# Designing a nanobody against the flagellar protein FliS

The target is the flagellar protein FliS from Alphaproteobacteria, possibly a single domain of it: MTATASTVRATGLYRRLQNESRAAAADPVELVTMLYDELETAVGVLEAMVRQGQRISATEPAHRARAILIGLDVNLDHDKGGDVAAALSRVYRSMRRKLDDAVAANSADALAELLEGIQTISAAWRQLR

The starting nanobody, numbered sequentially along its chain: QVQLVESGGGLVQAGGSLRLSCAASESISDFDFFGWFRQAPGPEREFVATIITSGDTTYYRNSVKGRFTISRDNAKNTVYLQMNNMKPEDTAVYYCAAIDLESEDVGGFKTYWGQGTQVTVSS

Computed backbone of the complex, before any changes:
């Protein structure tokens, strides 16, 4: 029940972010790159908050980061994307688990590990154009 | 503990070739992604090439397409970067990276990096 409601809410947020980014971006690769930038920013803010002694559970950046990851996963086109879409779905699910665990533990080190992975994949997306 | 070790760097004349190797301490079939990145003097590592291990799908930065080839040999636990027709702009430290979605080292998602190997292309 809560997972279903969370998935529906995240899909709506993702579509709003996608629509806003589409107005600014010319193609789907640029849209994905912009969403990765938003995700990097949110996770970076969370890491900084923890290092400053703040609790990050139920904060807006935590909700935003999670929503982007869920939305990216839910909107993958498996029929057209094949093996790439399957691989990305595994990545997004793994990143979401890592985020949830890091937020629950209030762990700056776990957030830094997640951020490094996001940046690695984002760098690849930027260069595939 | 996963370790990645790059080798094969060195000095090469413009137009020449080098092959980089990245040896993994565990089976490379257990990772979901391998990639090569490079860092010249400057603020950022830049993506060079990646291979998605589930289907051997490869992607390259535009400036190296047609000159560089990423490949793997599961029997040797090694990923390669064959670099042909090299240019002075290819001069950088080259890093191997791998992504393990289920790392036992940290419990879940983990990115691993090698130590880097210097590649220098003289004009």
């Amino acid at each position: 029940m809560t997972a279903t409601a969370s998935t529906v809410r995240a899909t709506g947020l993702y579509r709003r972010l996608q629509n806003e980014s589409r107005a600014a971006a010319a193609d789907p690769v640029e849209l994905v790159t912009m969403l990765y930038d938003e995700l990097e920013t949110a996770v970076g803010v969370l890491e900084a908050m923890v290092r400053q002694g703040q609790r990050i559970s139920a904060t807006e950046p935590a909700h935003r980061a999670r929503a982007i990851l869920i939305g990216l996963d839910v909107n993958l086109d498996h029929d057209k994307g094949g093996d790439v879409a399957a691989a990305l779905s595994r990545v997004y699910r793994s990143m979401r688990r890592k985020l949830d665990d890091a937020v629950a533990a209030n762990s700056a080190d776990a957030l830094a590990e997640l951020l490094e992975g996001i940046q690695t994949i984002s760098a690849a997306w930027r260069q595939l154009r | 503990q996963v370790q990645l070790v790059e080798s094969g760097g060195g000095l090469v004349q413009a137009g020449g070739s080098l092959r980089l190797s990245c040896a993994a301490s565990e089976s490379i079939s257990d990772f979901d992604f391998f990639g090569w990145f490079r860092q010249a003097p400057g603020p950022e590592r830049e993506f060079v090439a990646t291979i998605i291990t589930s289907g051997d799908t490869t992607y390259y930065r535009n400036s190296v397409k047609g000159r560089f080839t990423i490949s793997r040999d599961n029997a040797k636990n090694t990923v390669y970067l064959q670099m042909n027709n090299m240019k002075p702009e290819d001069t950088a430290v080259y890093y191997c990276a791998a992504i393990d979605l289920e790392s036992e080292d940290v419990g879940g998602f983990k990115t691993y990096w090698g130590q880097g190997t210097q590649v220098t292309v003289s004009s």

All structures and binding changes here are computed predictions, and none has been checked by experiment.

1. Would swapping the starting design for the p.Thr111His variant improve our hit? No, the prediction is a large setback. The binder's Thr111, in CDR3, only grazes the target's Gly117 and Thr120, and with histidine there is no reliable model of the complex. The ring may need more room than this spot offers.

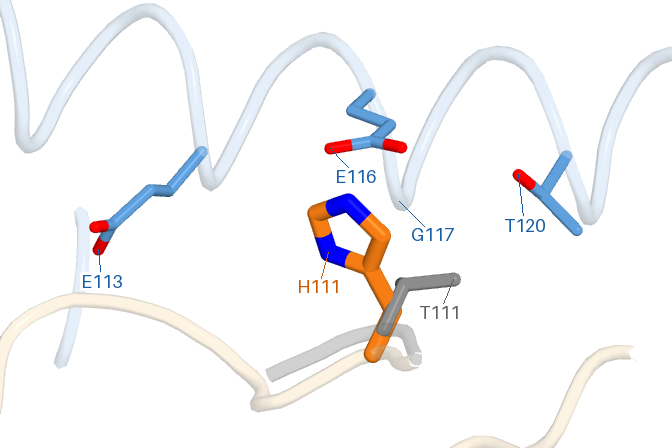
p.Thr111His laid onto the earlier design's pose, with the old side chain gray, the new one orange, and target Glu113, Glu116, Gly117 and Thr120 blue. The close-ups each come from a single predicted structure, whose polar contacts are dashed; the discussion ignores those that don't recur across predictions.

2. Does p.Phe109Trp strengthen or weaken the complex? It is predicted to weaken it greatly. The binder's Phe109, in CDR3, rests against target Met95, Lys98 and Gly117, with a backbone hydrogen bond to Lys98. Tryptophan yields no convincing binding arrangement, perhaps because its double ring is too large.

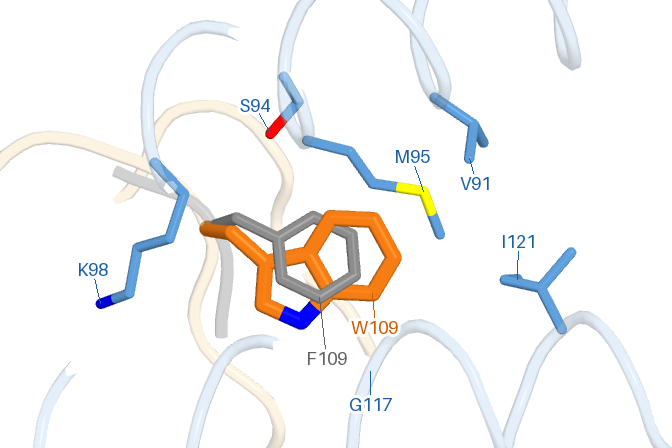
p.Phe109Trp with target Val91, Ser94, Met95, Lys98, Gly117 and Ile121.

3. Would p.Phe109Tyr hurt the binder's grip? Yes, predicted binding falls sharply. Tyrosine adds only a hydroxyl to the ring lying against target Met95 and Gly117, yet the binder can no longer be placed with confidence. Burying that polar group without a partner could be the cost.

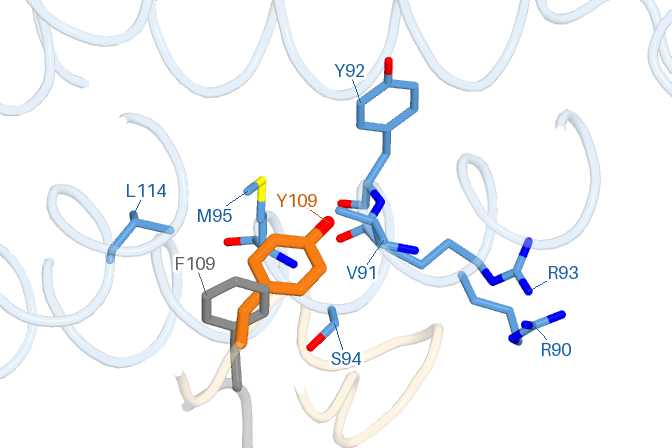
p.Phe109Tyr overlaid on the earlier pose, with target residues including Val91, Ser94, Met95 and Leu114.

4. Would moving to p.Gly55Asp improve our hit? No, it is a major predicted setback. The binder's Gly55, in CDR2, sits just within reach of target Asp83, and the variant finds no dependable fit. Repulsion between neighbouring carboxylates is a plausible cause.

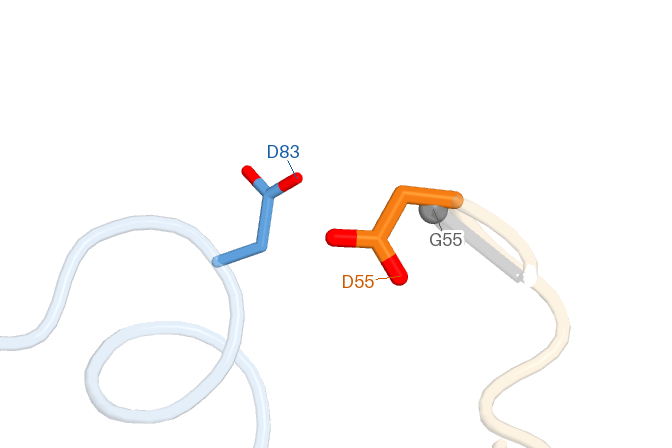
p.Gly55Asp overlaid on the earlier pose, with target Asp83.

5. Does p.Thr111Tyr make the complex stronger or weaker? Much weaker, by prediction. The binder's light contact with target Gly117 and Thr120 gives way to an uncertain placement. Together with the histidine result, this suggests that rings fit poorly here.

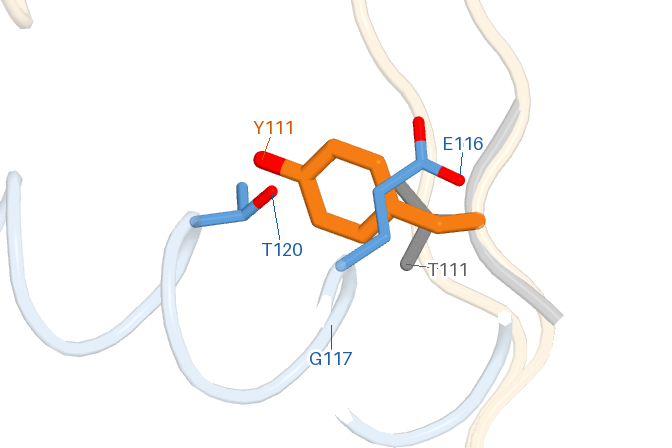
p.Thr111Tyr overlaid on the earlier pose, with target Glu116, Gly117 and Thr120.

6. Would p.Glu102Ile loosen the binder's hold? Yes, the computed loss is large. The binder's Glu102, in CDR3, forms a salt bridge with target Arg97, and the variant has no trustworthy bound structure. Isoleucine cannot pair with a charge, and a greasy, branched side chain may also suit this polar stretch of loop badly.

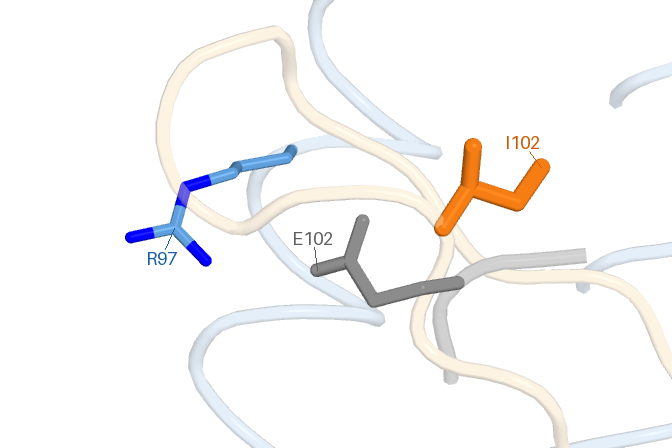
p.Glu102Ile with target Arg97.

7. Would swapping the running best for p.Gly55Ser improve our hit? Yes, it is a predicted improvement and becomes the running best. Serine brushes target Asp83 much as glycine does, so the contacts don't explain the gain. It may steady CDR2 without adding aspartate's negative charge.

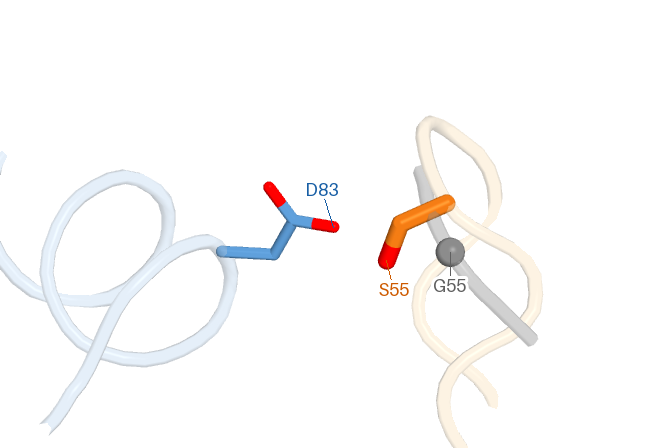
p.Gly55Ser with target Asp83.

8. Does p.Ile52Phe strengthen or weaken the complex? It weakens the modelled complex severely. The binder's Ile52, in CDR2, nestles against target Ala87, whereas phenylalanine leaves the binding mode unresolved. A long, rigid ring probably fits this helix surface less well than a compact aliphatic group.

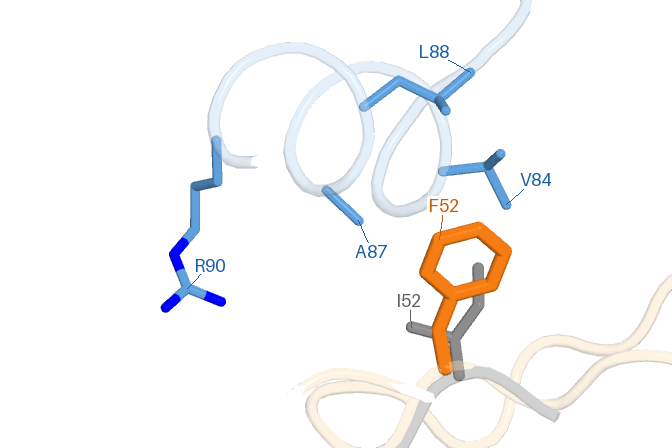
p.Ile52Phe with target Val84, Ala87, Leu88 and Arg90.

9. Would p.Ser55Lys hurt the binder's grip? Yes, binding is expected to weaken, so the binder keeps Ser55. Where serine only skims target Asp83, lysine lies against it and forms a salt bridge. That attractive pairing may not repay the cost of immobilising a long side chain and stripping water from the charges.

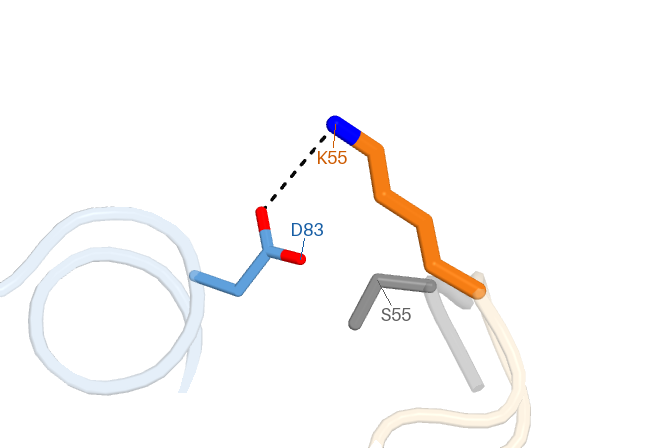
p.Ser55Lys with target Asp83.

10. Would adopting p.Lys110Thr improve our hit? No, predicted binding drops steeply. In the running best, CDR3's Lys110 leans on target Glu113 and makes a salt bridge with it. Threonine lacks both the reach and the charge, which may be why no credible complex emerges.

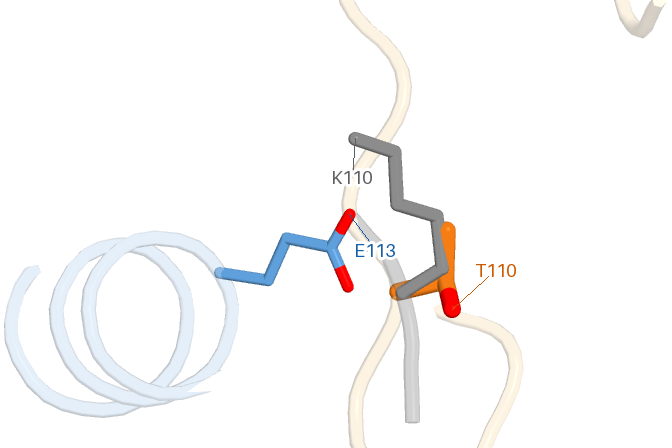
p.Lys110Thr overlaid on the earlier pose, with target Glu113.

11. Does p.Phe33Ser tighten or loosen the complex? It is predicted to loosen it greatly. The binder's Phe33, in CDR1, covers target Ala87 and Val91, and the serine variant cannot be positioned reliably. A small polar group would likely leave this hydrophobic patch uncovered.

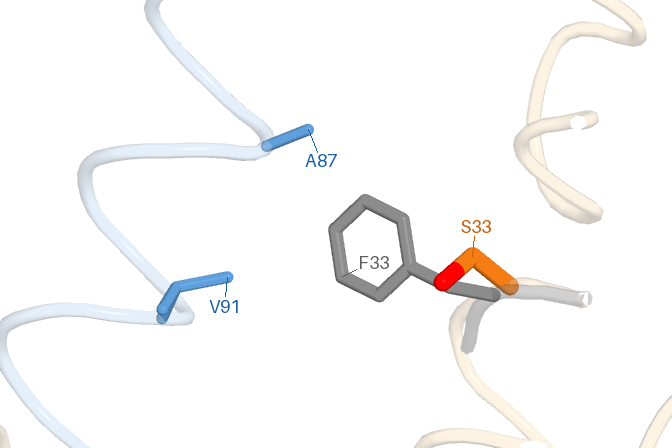
p.Phe33Ser overlaid on the earlier pose, with target Ala87 and Val91.

12. Would p.Phe33Ile hurt the binder's hold? Yes, badly, according to the prediction. Isoleucine is hydrophobic, but no clear arrangement replaces the ring's contact with target Ala87 and Val91. Greasiness alone appears insufficient.

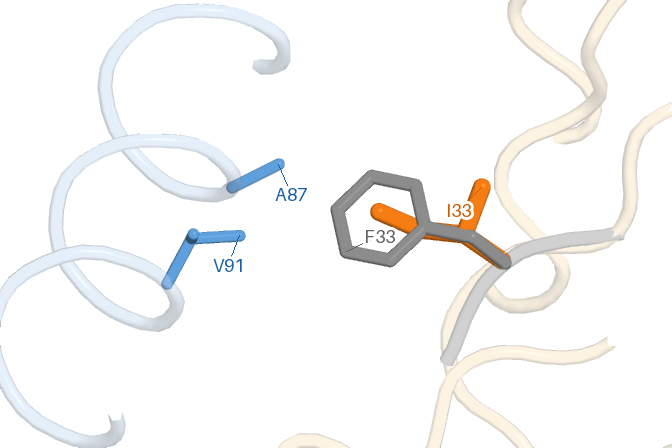
p.Phe33Ile overlaid on the earlier pose, with target Ala87 and Val91.

13. Would trading the running best for p.Phe33Val improve our hit? No, it is a large computed setback. Valine offers target Ala87 and Val91 even less surface, and the binder's placement is again doubtful. Serine, isoleucine and valine all lack the broad, flat face that this patch seems to favor.

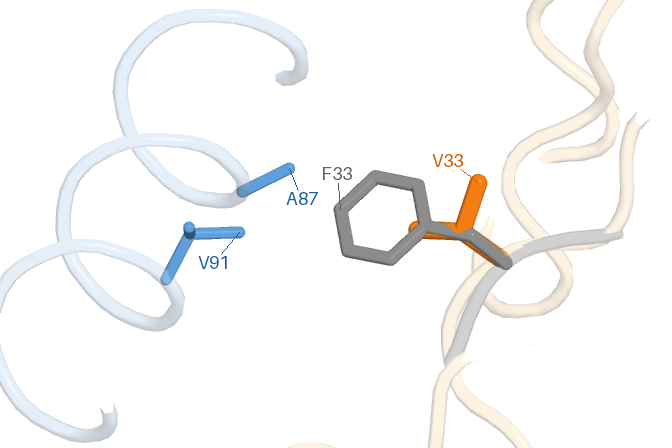
p.Phe33Val overlaid on the earlier pose, with target Ala87 and Val91.

14. Does p.Phe109Ile strengthen or weaken the complex? The prediction is far weaker binding. Without the ring against target Met95, Lys98 and Gly117, the model settles on no convincing interface. Since tryptophan and tyrosine also fare poorly, this site probably selects for phenylalanine's size, shape and nonpolar character together.

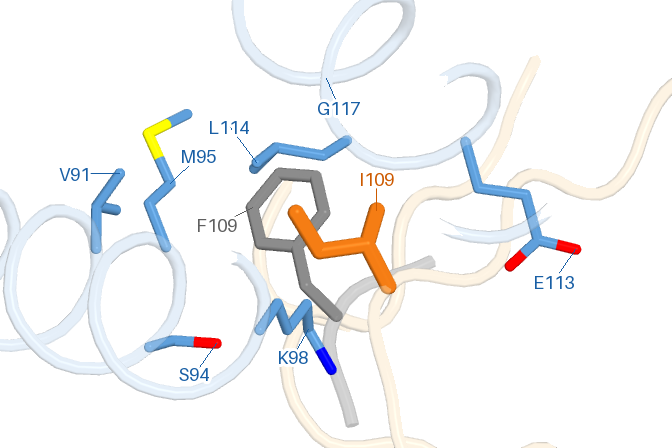
p.Phe109Ile with target residues including Ser94, Met95, Lys98 and Gly117.

15. Would p.Ile99Leu hurt the binder's grip? Yes, the expected loss is large. The binder's Ile99, in CDR3, presses against target Ile121, which leucine hardly reaches. The binder's Val106 also loses its contact with target Glu113. Simply moving the side chain's branch point seems to spoil the local fit and may shift the loop.

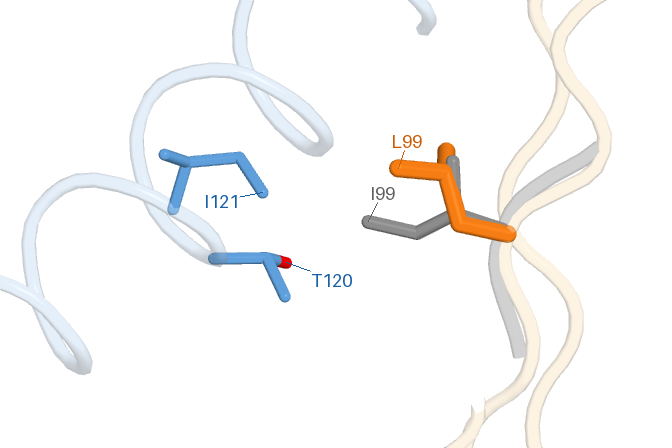
p.Ile99Leu with target Thr120 and Ile121.

16. Would switching to p.Val106Ser improve our hit? Yes, predicted binding improves, and the substitution joins p.Gly55Ser in the running best. This CDR3 position trades valine's contact with target Glu113 for a backbone hydrogen bond to target Lys98, while the binder's Phe109 gains contact with target Ser94. Salt bridges from binder Asp32 to target Arg90 and from binder Glu102 to target Arg97 disappear. A better-seated loop may outweigh them, which suggests that round 6 reflects more than a missing salt bridge.

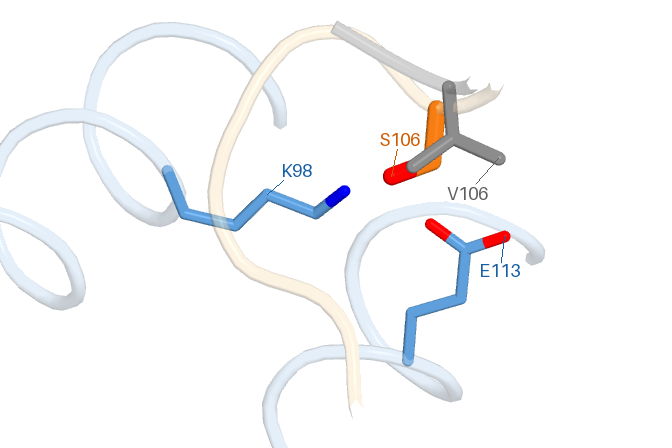
p.Val106Ser with target Lys98 and Glu113.

17. Does p.Leu101Asn strengthen or weaken the complex? Neither: predicted binding is about the same, and the running best stays. The binder's Leu101, in CDR3, lies against target Arg90, Val91 and Ser94, with a backbone hydrogen bond to Ser94, whereas asparagine makes no lasting contact. Binder Ile52 also loses touch with target Ala87, and binder Ser106 loses its bond to target Lys98. In possible compensation, binder Asp32 settles against target Arg90 and Val91 and regains its salt bridge with Arg90.

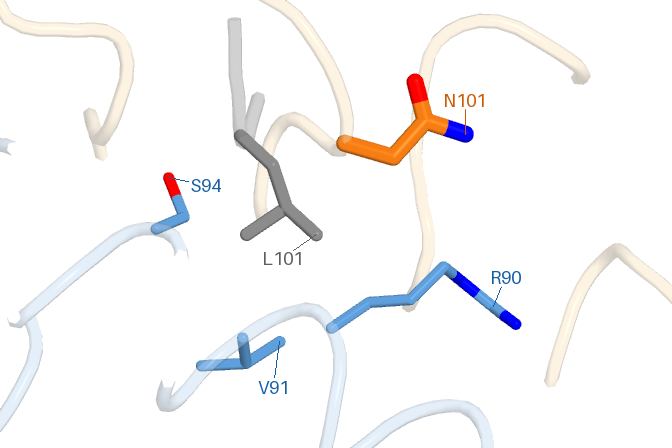
p.Leu101Asn with target Arg90, Val91 and Ser94.

The best design overall carries p.Gly55Ser and p.Val106Ser. It is predicted to bind far better than the starting design, although confidence in its modelled interface is only moderate.

Its sequence is: QVQLVESGGGLVQAGGSLRLSCAASESISDFDFFGWFRQAPGPEREFVATIITSSDTTYYRNSVKGRFTISRDNAKNTVYLQMNNMKPEDTAVYYCAAIDLESEDSGGFKTYWGQGTQVTVSS

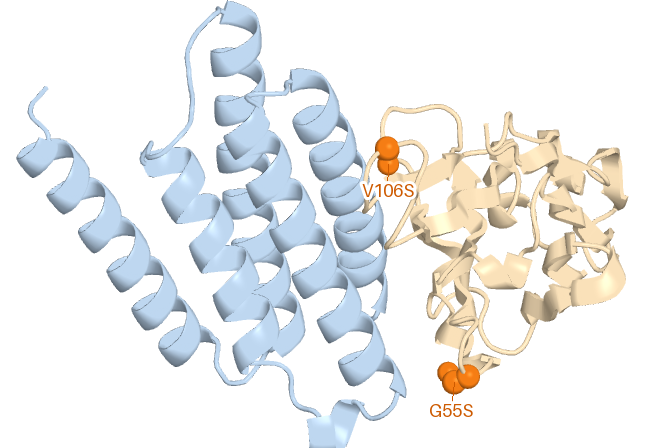
The whole final complex, with the target pale blue, the binder pale orange, and the side chains from p.Gly55Ser and p.Val106Ser as orange spheres.

So what does FliS want from a binder? The predictions favor closely fitted hydrophobic side chains against its helices. These are phenylalanine at binder position 33 over target Ala87 and Val91, phenylalanine at 109 against target Ser94, Met95, Lys98 and Gly117, isoleucine at 52 beside target Val84 and Ala87, and isoleucine at 99 against target Ile121. The binder's Leu101 also sits in the interface but appears more replaceable.

Around that core, they favor lysine at binder position 110 to pair with target Glu113, small polar serines at 55 and 106, and keeping the binder's Glu102 and Thr111. The binder's Phe37, Phe47, Tyr59, Arg61 and Trp113 complete the modelled interface, reaching target Val84, Glu116, Thr120, Ala124 and Gln127 between them, but no round tests them.

The predictions argue against rings at binder positions 52 and 111, aspartate or lysine at 55, isoleucine at 102, and smaller side chains at 33. At 99 and 109, even conservative substitutions are costly. Against this target, shape looks like a better guide than charge pairing alone, since predicted binding can fall as a salt bridge forms and rise as others are lost.